Target, a helix-turn-helix family protein: MGGVGTGNREGRTVTSEPTLENVRMGDDSKWVPQRVTEADVEIGQALAAARERAGMQVREAAEASGIDKSVVTRIELGQRPCRVAELAALADAYGVDRVALFHAATAEI

Starting binder, an antibody Fv: VH: EVQLVQSGAEVKKPGSSVKVSCKASGYTFNRGPISWVRQAPGQGLEWMGVIRFYNGKTNYAQKFQGRVTITADESTSTAYMELSSLRSEDTAVYYCARYGPPRPDGGYYWGQGTLVTVSS VL: NFMLTQPHSVSESPGKTVTISCTRSSGSIGSGLVQWYQQRPGSAPTTVIYEGSKRPSGVPDRFSGSIDSSSNSASLTISGLKTEDEADYYCQSFDFKTRLDVFGGGTKLTVL

Structure prediction before any mutation:
Amino acid sequence: MGGVGTGNREGRTVTSEPTLENVRMGDDSKWVPQRVTEADVEIGQALAAARERAGMQVREAAEASGIDKSVVTRIELGQRPCRVAELAALADAYGVDRVALFHAATAEI
Amino acid sequence: EVQLVQSGAEVKKPGSSVKVSCKASGYTFNRGPISWVRQAPGQGLEWMGVIRFYNGKTNYAQKFQGRVTITADESTSTAYMELSSLRSEDTAVYYCARYGPPRPDGGYYWGQGTLVTVSS
Amino acid sequence: NFMLTQPHSVSESPGKTVTISCTRSSGSIGSGLVQWYQQRPGSAPTTVIYEGSKRPSGVPDRFSGSIDSSSNSASLTISGLKTEDEADYYCQSFDFKTRLDVFGGGTKLTVL
């Protein structure tokens, strides 16, 4: 787990400007909160559209995917990055091919 | 299986309104949006708009904004499309269509169509 | 908004192969899920391809679909053409970003 440029973690500073320090680092570290980017907002919007097209409420998407309801909501709003495994689970829940959903969610990033 | 059954053909005068119904049955009850698509004689398919059963939200094609109203009655699993200020150019077959349930039968499922004839 | 452009008509002999194109005017063809519908005269459309390349149950495997990012298009390919394949064919895309359904203008397939 790595730090950010400003404001989150000891030894690392997170700037208030949009910077790319929103990553997971792996060791004994105190985790730096993941930051979201414009790409995460676009991916979240596409995932919300896919859910709506499947005729599913967020609660149903959570049940079918095994992802906590609040996590699905934050992903769709672009407030939390979608992990690859979560994308796969959501594609399966919505009955959409995983590659097709990935392509659609990322095609213009 | 998925069925969309529409109301019967109508003959209307210019300036009037028409309201076409589309009853959904089978596995698609309370699932997925219902779209309305029309086809004038000898012409292609033209998307008019959509309603989402579960929250009632609509989107309309710009061409029809202000003349089309799409509604749903969840208790009867029926969607409605009302087109006002009819003109002869509105003569067409009107279809409702729905994206199907999750696999294996994706894509749109179509109602049988409703012919609306607008003539003086 | 974007448009989907199809050829107005195509023709081919029984037993041969035909490909119908569907070109997207703006944004990526991959940003949406592409369907193909067959419509015989007097009938409602039916799905022959969904999600770019998948076939519903009951659709023969001589119907196939593909996506080509370089030409920003989708294609419906029908091999081993039969006279019963003579119909109008429409592509349609649901775009996840705009949440719009867009139909192509349709292609009349004649089997000579």

The site covers two helical stretches of the target, around Ala46–Arg53 and Val99–Ala107, and their neighboring loops. Alanines and Val96 offer a nonpolar surface among the charges of Glu52, Arg53, Asp97 and Glu108. Binder residues carry H: or L: for the heavy or light chain and are numbered sequentially along each; target residues have no prefix. All the complexes are models, and the binding outcomes drawn from them are predictions, not measurements. Each trial modifies the reference, meaning the best design so far.

Trial 1 makes H:Tyr54→Asn + L:Glu51→Phe. The tyrosine rests against Gln57, while the glutamate touches Val96 and hydrogen-bonds to the Asp97 backbone. The pair is predicted to be very harmful. L:Phe51 meets Gly95 and Val96 but cannot make that bond, and H:Asn54 only grazes the target. Either loss could matter.

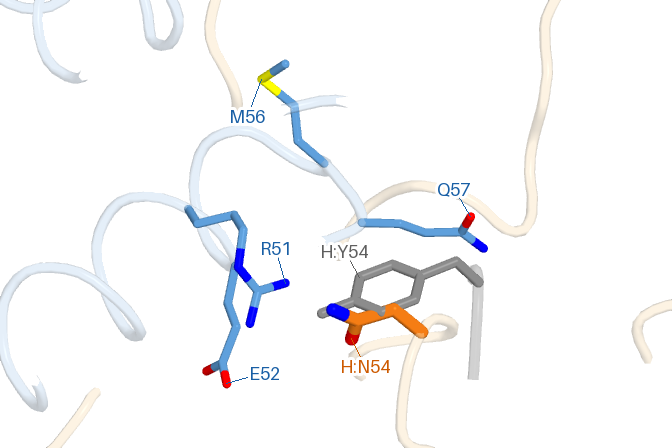
H:Tyr54→Asn near Met56 and Gln57, with the old side chain gray, the new one orange and target residues blue. Here and below, any dashes link polar atoms that lie close in one sampled model; the text counts only contacts that most of the models share.

Trial 2 combines L:Gly27→His + L:Gly30→Asn + L:Leu33→Gln + L:Glu51→Arg. The glycines skim the His103–Glu108 stretch, and the other two contact Val96. The calculation strongly disfavors this set. No reliable pose emerges, so the new contacts are unknown.

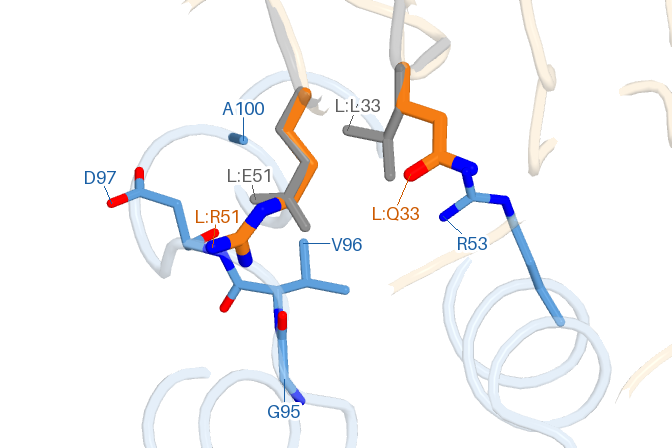
L:Glu51→Arg + L:Leu33→Gln, overlaid near Val96 and Asp97.

In trial 3, L:Ser31→Phe + L:Lys97→Tyr replaces residues that form a hydrogen bond to Glu108 and a salt bridge to Glu42, respectively. Predicted binding diminishes sharply. The binder cannot be placed with confidence, so blaming those polar links remains a guess.

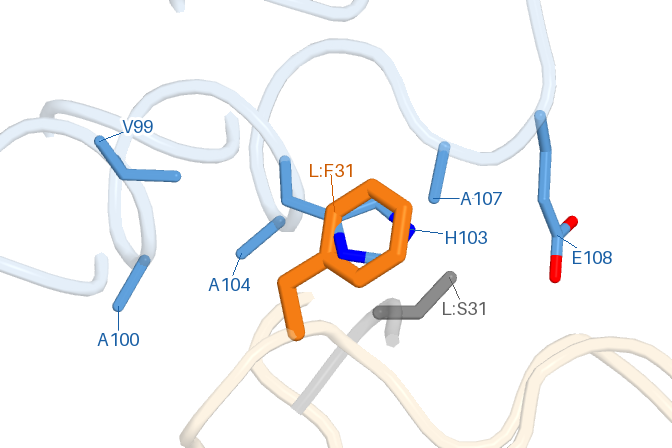
L:Ser31→Phe, overlaid near His103, Ala104 and Glu108.

Trial 4 makes H:Tyr54→Ser + L:Leu33→Phe, at residues touching Gln57 and Val96. It comes out ahead in the prediction and becomes the reference. L:Phe33 spans Val96 and Ala100, while H:Ser54 hardly reaches Gln57. Wider nonpolar coverage plausibly outweighs the links to Asp97 that L:Glu51 and L:Lys54 lose.

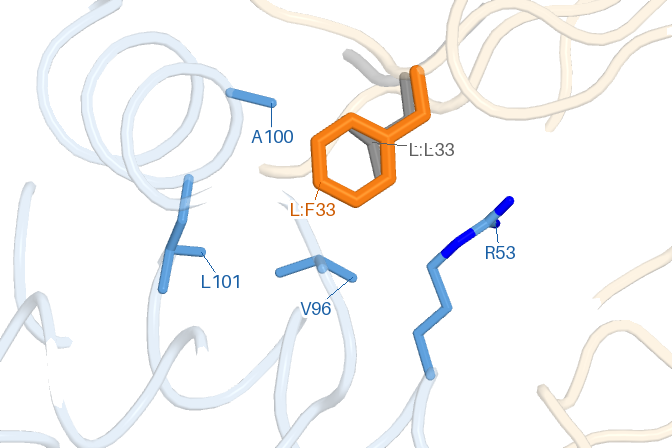
L:Leu33→Phe beside Val96 and Ala100.

Trial 5 is H:Ser54→Ile + L:Phe94→Leu. The serine brushes Gln57, and the phenylalanine lies against Arg53. The change is predicted to diminish binding. H:Ile54 settles on Met56 and Gln57, but L:Leu94 scarcely meets Arg53. A flat ring may support that arginine better than a branched chain does.

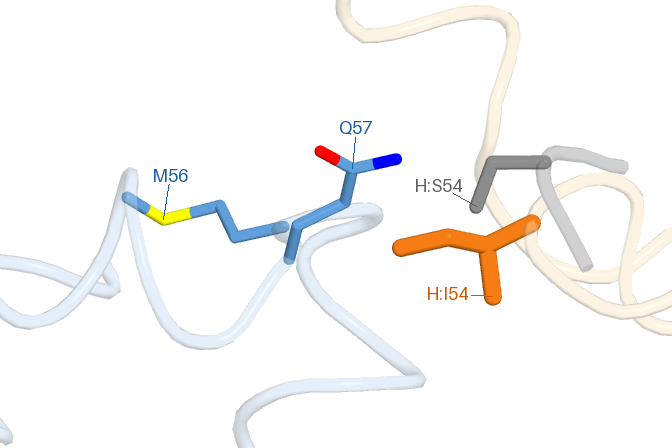
H:Ser54→Ile beside Met56 and Gln57.

Trial 6 introduces H:Gly32→Pro + H:Pro33→Asp + H:Ser54→Gly + L:Asp101→Ser. H:Pro33 sits on Glu52 and Arg53; the others have little or no target contact. The variant falls far behind in the prediction and has no trustworthy pose. Altered loop flexibility or a negative charge near Glu52 might be responsible.

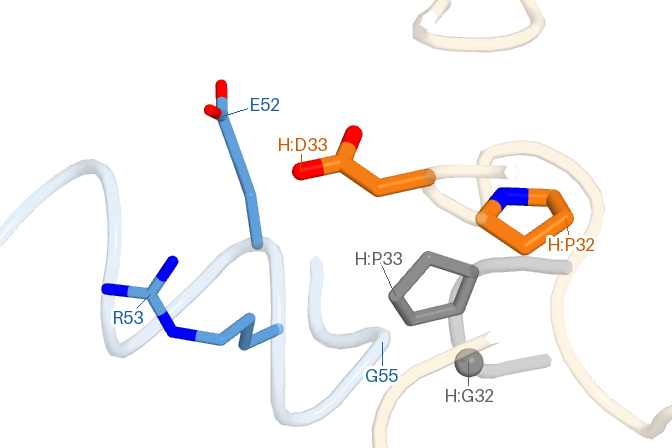
H:Pro33→Asp + H:Gly32→Pro near Glu52, Arg53 and Gly55.

Trial 7 makes H:Arg52→Gly + L:Gln35→Met + L:Phe94→Asp + L:Arg99→Phe. Both arginines form salt bridges with Glu52, while L:Phe94 and, faintly, L:Gln35 touch Arg53. The set is predicted to be very harmful. L:Asp94 pairs with Arg53 and L:Phe99 lies along the helix, but both bridges to Glu52 vanish. Leaving that carboxylate unpaired is probably costly.

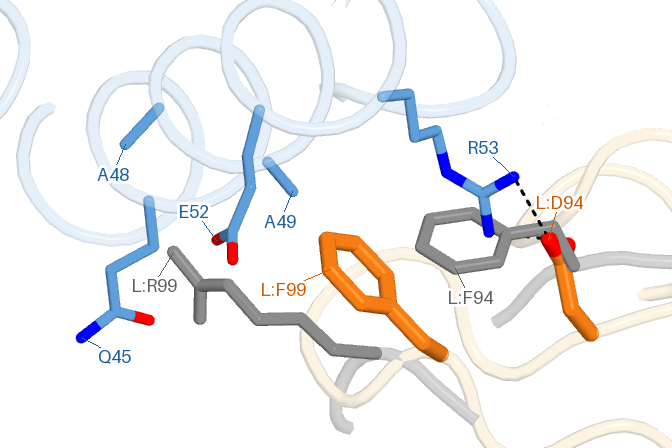
L:Arg99→Phe + L:Phe94→Asp facing Ala49, Glu52 and Arg53.

Trial 8 combines H:Arg52→Lys + L:Phe33→Tyr + L:Glu51→Val + L:Phe96→Leu. H:Arg52 pairs with Glu52, L:Phe33 and L:Glu51 share Val96, and L:Phe96 covers Ala46, Ala49, Ala50, Arg53 and Ala104. The calculation heavily disfavors the variant. The pose shifts, H:Lys52 keeps the bridge, L:Tyr33 trades Ala100 for Arg53, and L:Leu96 loses Arg53. These modest differences do not readily explain so large a drop.

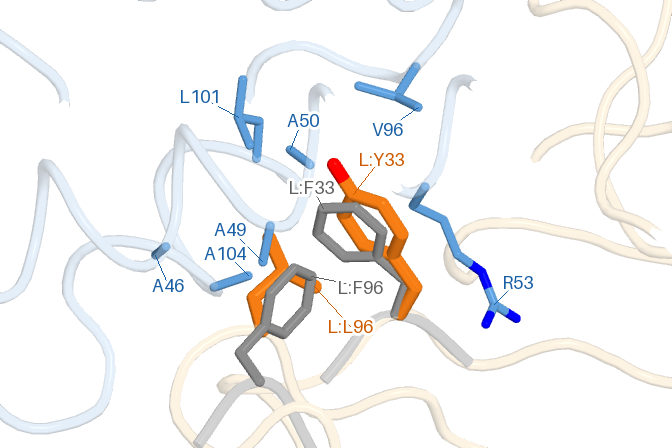
L:Phe96→Leu + L:Phe33→Tyr, overlaid near Ala49, Arg53 and Val96.

In trial 9, H:Arg31→Leu + L:Phe94→Gln alters a faint contact with Gly55 and a firm one with Arg53. It comes out behind in the prediction. In a shifted pose, H:Leu31 stays peripheral and L:Gln94 leaves Arg53. L:Glu51 gains a salt bridge to that arginine, apparently an insufficient substitute for the ring.

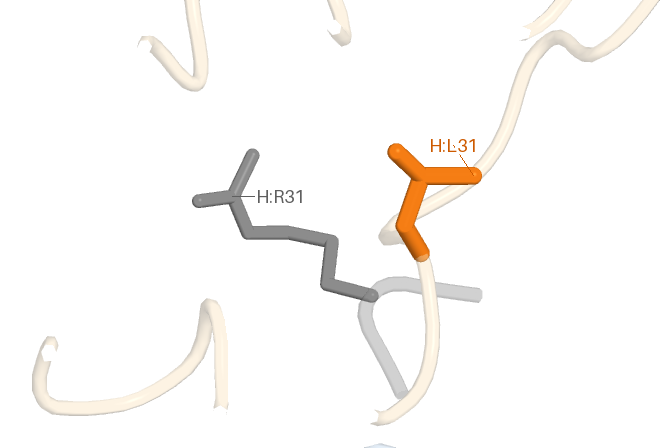
H:Arg31→Leu, with no target residue near enough to draw.

Trial 10 is H:Tyr99→Trp + L:Gly30→Ser + L:Phe96→Leu + L:Lys97→Thr. In order, the old residues touch Arg53, graze Ala100 and His103, cover the alanine patch, and lean on Glu108. The mutations are predicted to be harmful. The binder shifts and L:Ser30 gains a backbone hydrogen bond with Ala104, but L:Leu96 loses Ala50 and Arg53, and H:Trp99 and L:Thr97 make only glancing contact. Looser packing is a likely cause.

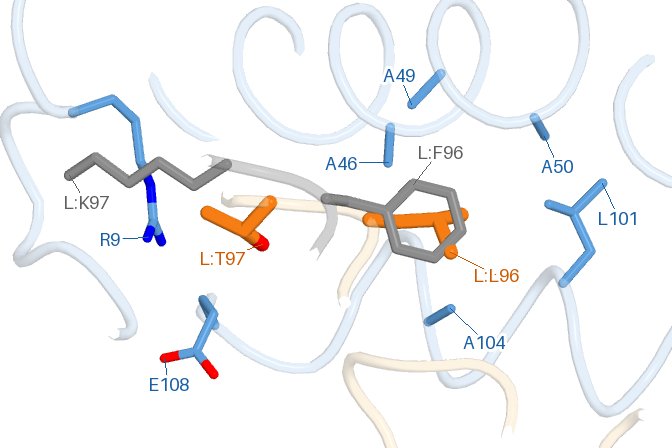
L:Phe96→Leu + L:Lys97→Thr, overlaid near Ala46, Ala50 and Glu108.

Trial 11 introduces H:Gly32→Lys + H:Ser54→Tyr + L:Gly30→Leu + L:Ser31→Ala. The heavy-chain residues skim Gly55 and Gln57, and the light-chain pair skims the helix around His103. The set is predicted to boost binding and is carried forward. H:Lys32 reaches Ala54, the restored H:Tyr54 covers Gly55 and Gln57, and L:Leu30 meets His103, while L:Ala31 remains loosely engaged. Larger side chains seem to fill unused space, though none can be credited alone.

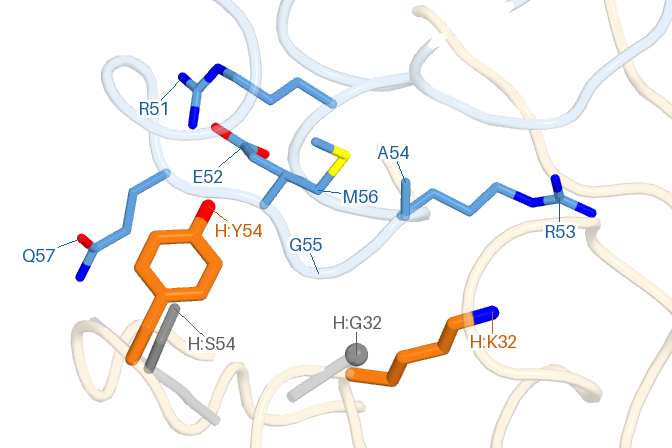
H:Ser54→Tyr + H:Gly32→Lys beside Ala54, Gly55 and Gln57.

Trial 12 makes H:Pro101→Phe + L:Ser28→Asn. The proline has no stable target contact, and the serine just reaches Ala107. The pair is predicted to be harmless but no improvement, so the reference stays. L:Asn28 rests on Ala107, apparently to little effect, and H:Phe101 finds no partner.

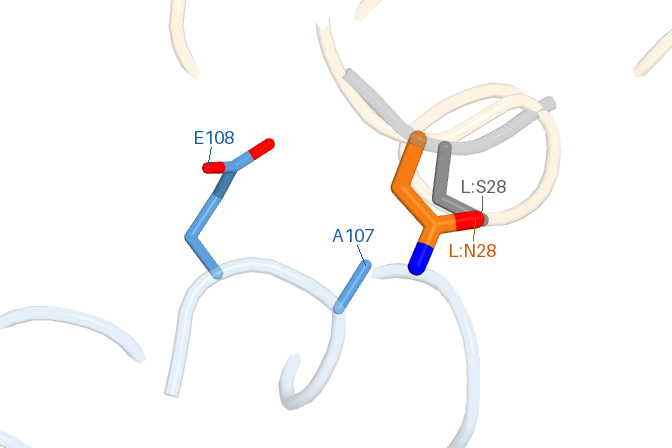
L:Ser28→Asn near Ala107 and Glu108.

Trial 13 is L:Ser28→Ile + L:Ala31→Tyr. Both old residues brush Ala107, and the alanine also grazes Ala104 and Glu108. The calculation favors the pair, which enters the reference. L:Ile28 contacts Ala107, while L:Tyr31 lies across Val99, Ala100 and His103, with a backbone hydrogen bond to His103. L:Leu30 and L:Phe33 also gain Ala104, so fuller coverage of this helix probably helps. Phenylalanine at L:31 fared differently in trial 3, but with other neighbors and another accompanying mutation.

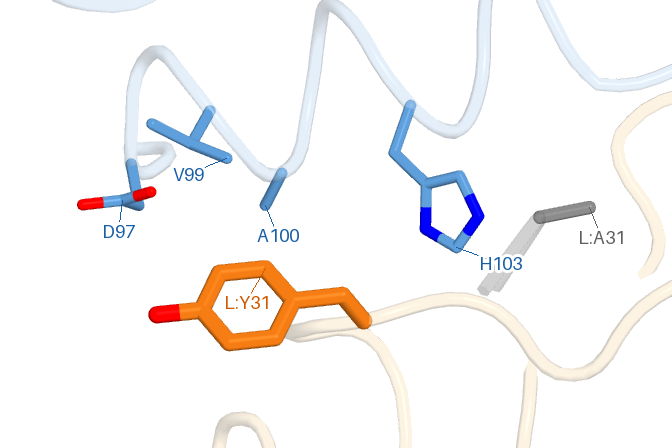
L:Ala31→Tyr, overlaid near Val99, Ala100 and His103.

Trial 14 makes L:Phe33→Met + L:Arg99→Tyr. The ring touches Arg53, Val96, Ala100 and Ala104. The arginine lies over Ala48 and Ala49, hydrogen-bonds to Gln45 and pairs with Glu52. The variant comes out far behind in the prediction. L:Met33 retains only Ala104 and L:Tyr99 only Ala49, suggesting a cost in both packing and charge pairing.

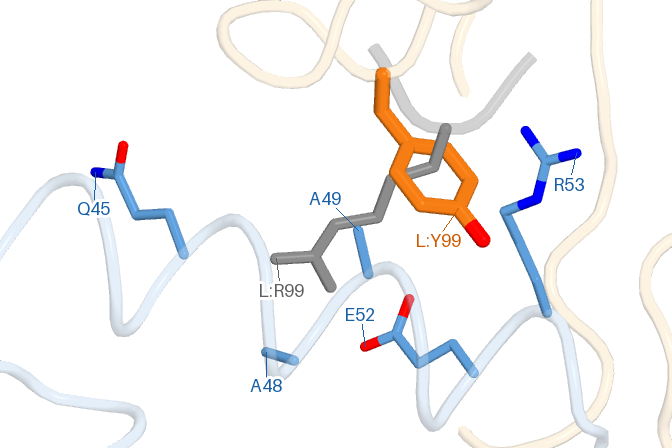
L:Arg99→Tyr facing Gln45, Ala49 and Glu52.

Trial 15 combines L:Leu30→Arg + L:Tyr31→Ser + L:Phe33→Leu + L:Phe94→Tyr. The first three cover the Val96–Ala104 stretch, and L:Phe94 contacts Ala49 and Arg53. The set is predicted to diminish binding. L:Tyr94 preserves its contacts and L:Arg30 meets His103, but L:Ser31 hardly engages and L:Leu33 loses Arg53 and Ala104. Removing those two rings is the likeliest explanation.

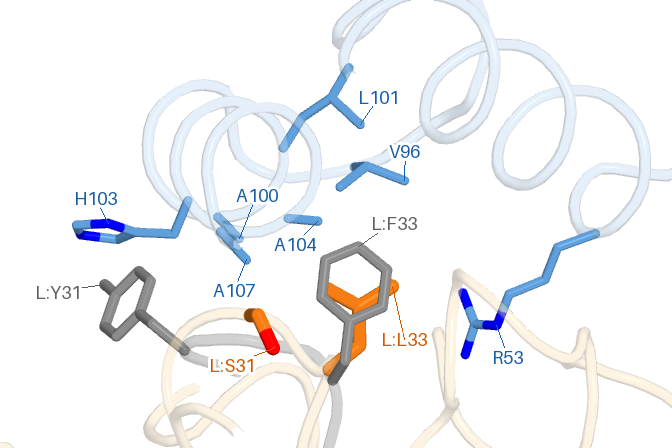
L:Phe33→Leu + L:Tyr31→Ser near Val96, Ala100 and His103.

In trial 16, H:Lys32→Tyr + H:Tyr54→Thr changes a residue now barely reaching Ala54 and one covering Gly55, Met56 and Gln57. The pair is disfavored by the calculation. Both replacements keep the same partners, so their contacts leave the result unexplained.

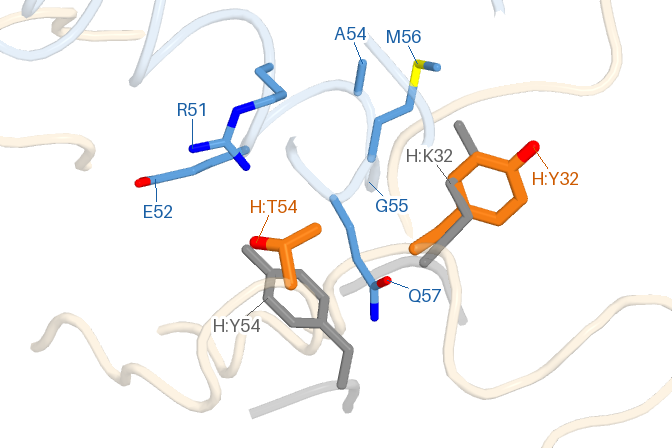
H:Tyr54→Thr + H:Lys32→Tyr, overlaid near Ala54, Gly55 and Gln57.

Trial 17 introduces H:Tyr99→Phe + H:Pro104→Gly + L:Phe94→Tyr + L:Leu100→Ala. Both rings touch Arg53, and the other two residues lack steady target contacts. The variant comes out about level in the prediction and is not kept. H:Phe99 loosens from Arg53, while L:Tyr94 retains its packing and hydrogen-bonds to the Ala49 backbone. Either ring appears acceptable at L:94.

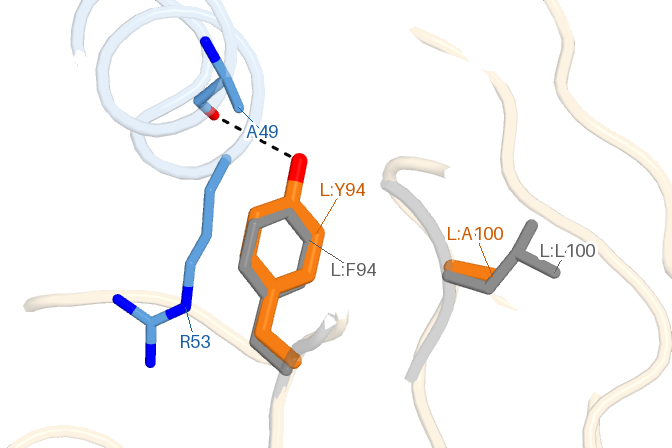
L:Phe94→Tyr + L:Leu100→Ala with Ala49 and Arg53.

The best design is that of trial 13, predicted to bind far better than the start. Its net changes are H:Gly32→Lys + L:Ser28→Ile + L:Gly30→Leu + L:Ser31→Tyr + L:Leu33→Phe, and its interface is modeled with confidence.

Final sequence: VH: EVQLVQSGAEVKKPGSSVKVSCKASGYTFNRKPISWVRQAPGQGLEWMGVIRFYNGKTNYAQKFQGRVTITADESTSTAYMELSSLRSEDTAVYYCARYGPPRPDGGYYWGQGTLVTVSS VL: NFMLTQPHSVSESPGKTVTISCTRSSGIILYGFVQWYQQRPGSAPTTVIYEGSKRPSGVPDRFSGSIDSSSNSASLTISGLKTEDEADYYCQSFDFKTRLDVFGGGTKLTVL

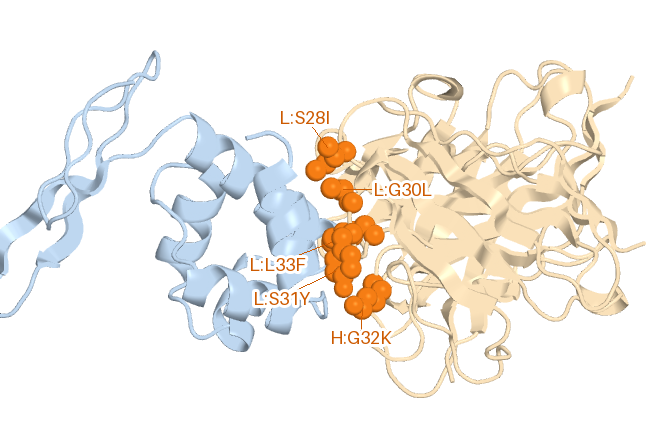
The whole final complex, with the target pale blue, the binder pale orange and side chains that differ from the start as orange spheres.

Because mutations always came in groups, the preferences of single positions are inferences. The predictions favor a light chain that spreads large nonpolar and aromatic side chains over the alanine-rich helices: L:Phe96 on Ala46, Ala49, Ala50 and Ala104, L:Phe33 on Val96 and Ala100, and L:Ile28, L:Leu30 and L:Tyr31 along Val99–Ala107. They also favor a ring at L:94 against Arg53, supported by H:Tyr99, and positive charge near Glu52 from L:Arg99 and H:Arg52. H:Tyr54 covers the Gly55–Gln57 loop, although one favored design has serine there.

The calculation disfavors combinations that remove the rings at L:33, L:94 or L:96, exchange L:Arg99 for an aromatic residue, or replace L:Glu51. Avoid giving up this central packing and charge pairing for new contacts at the edge of the site.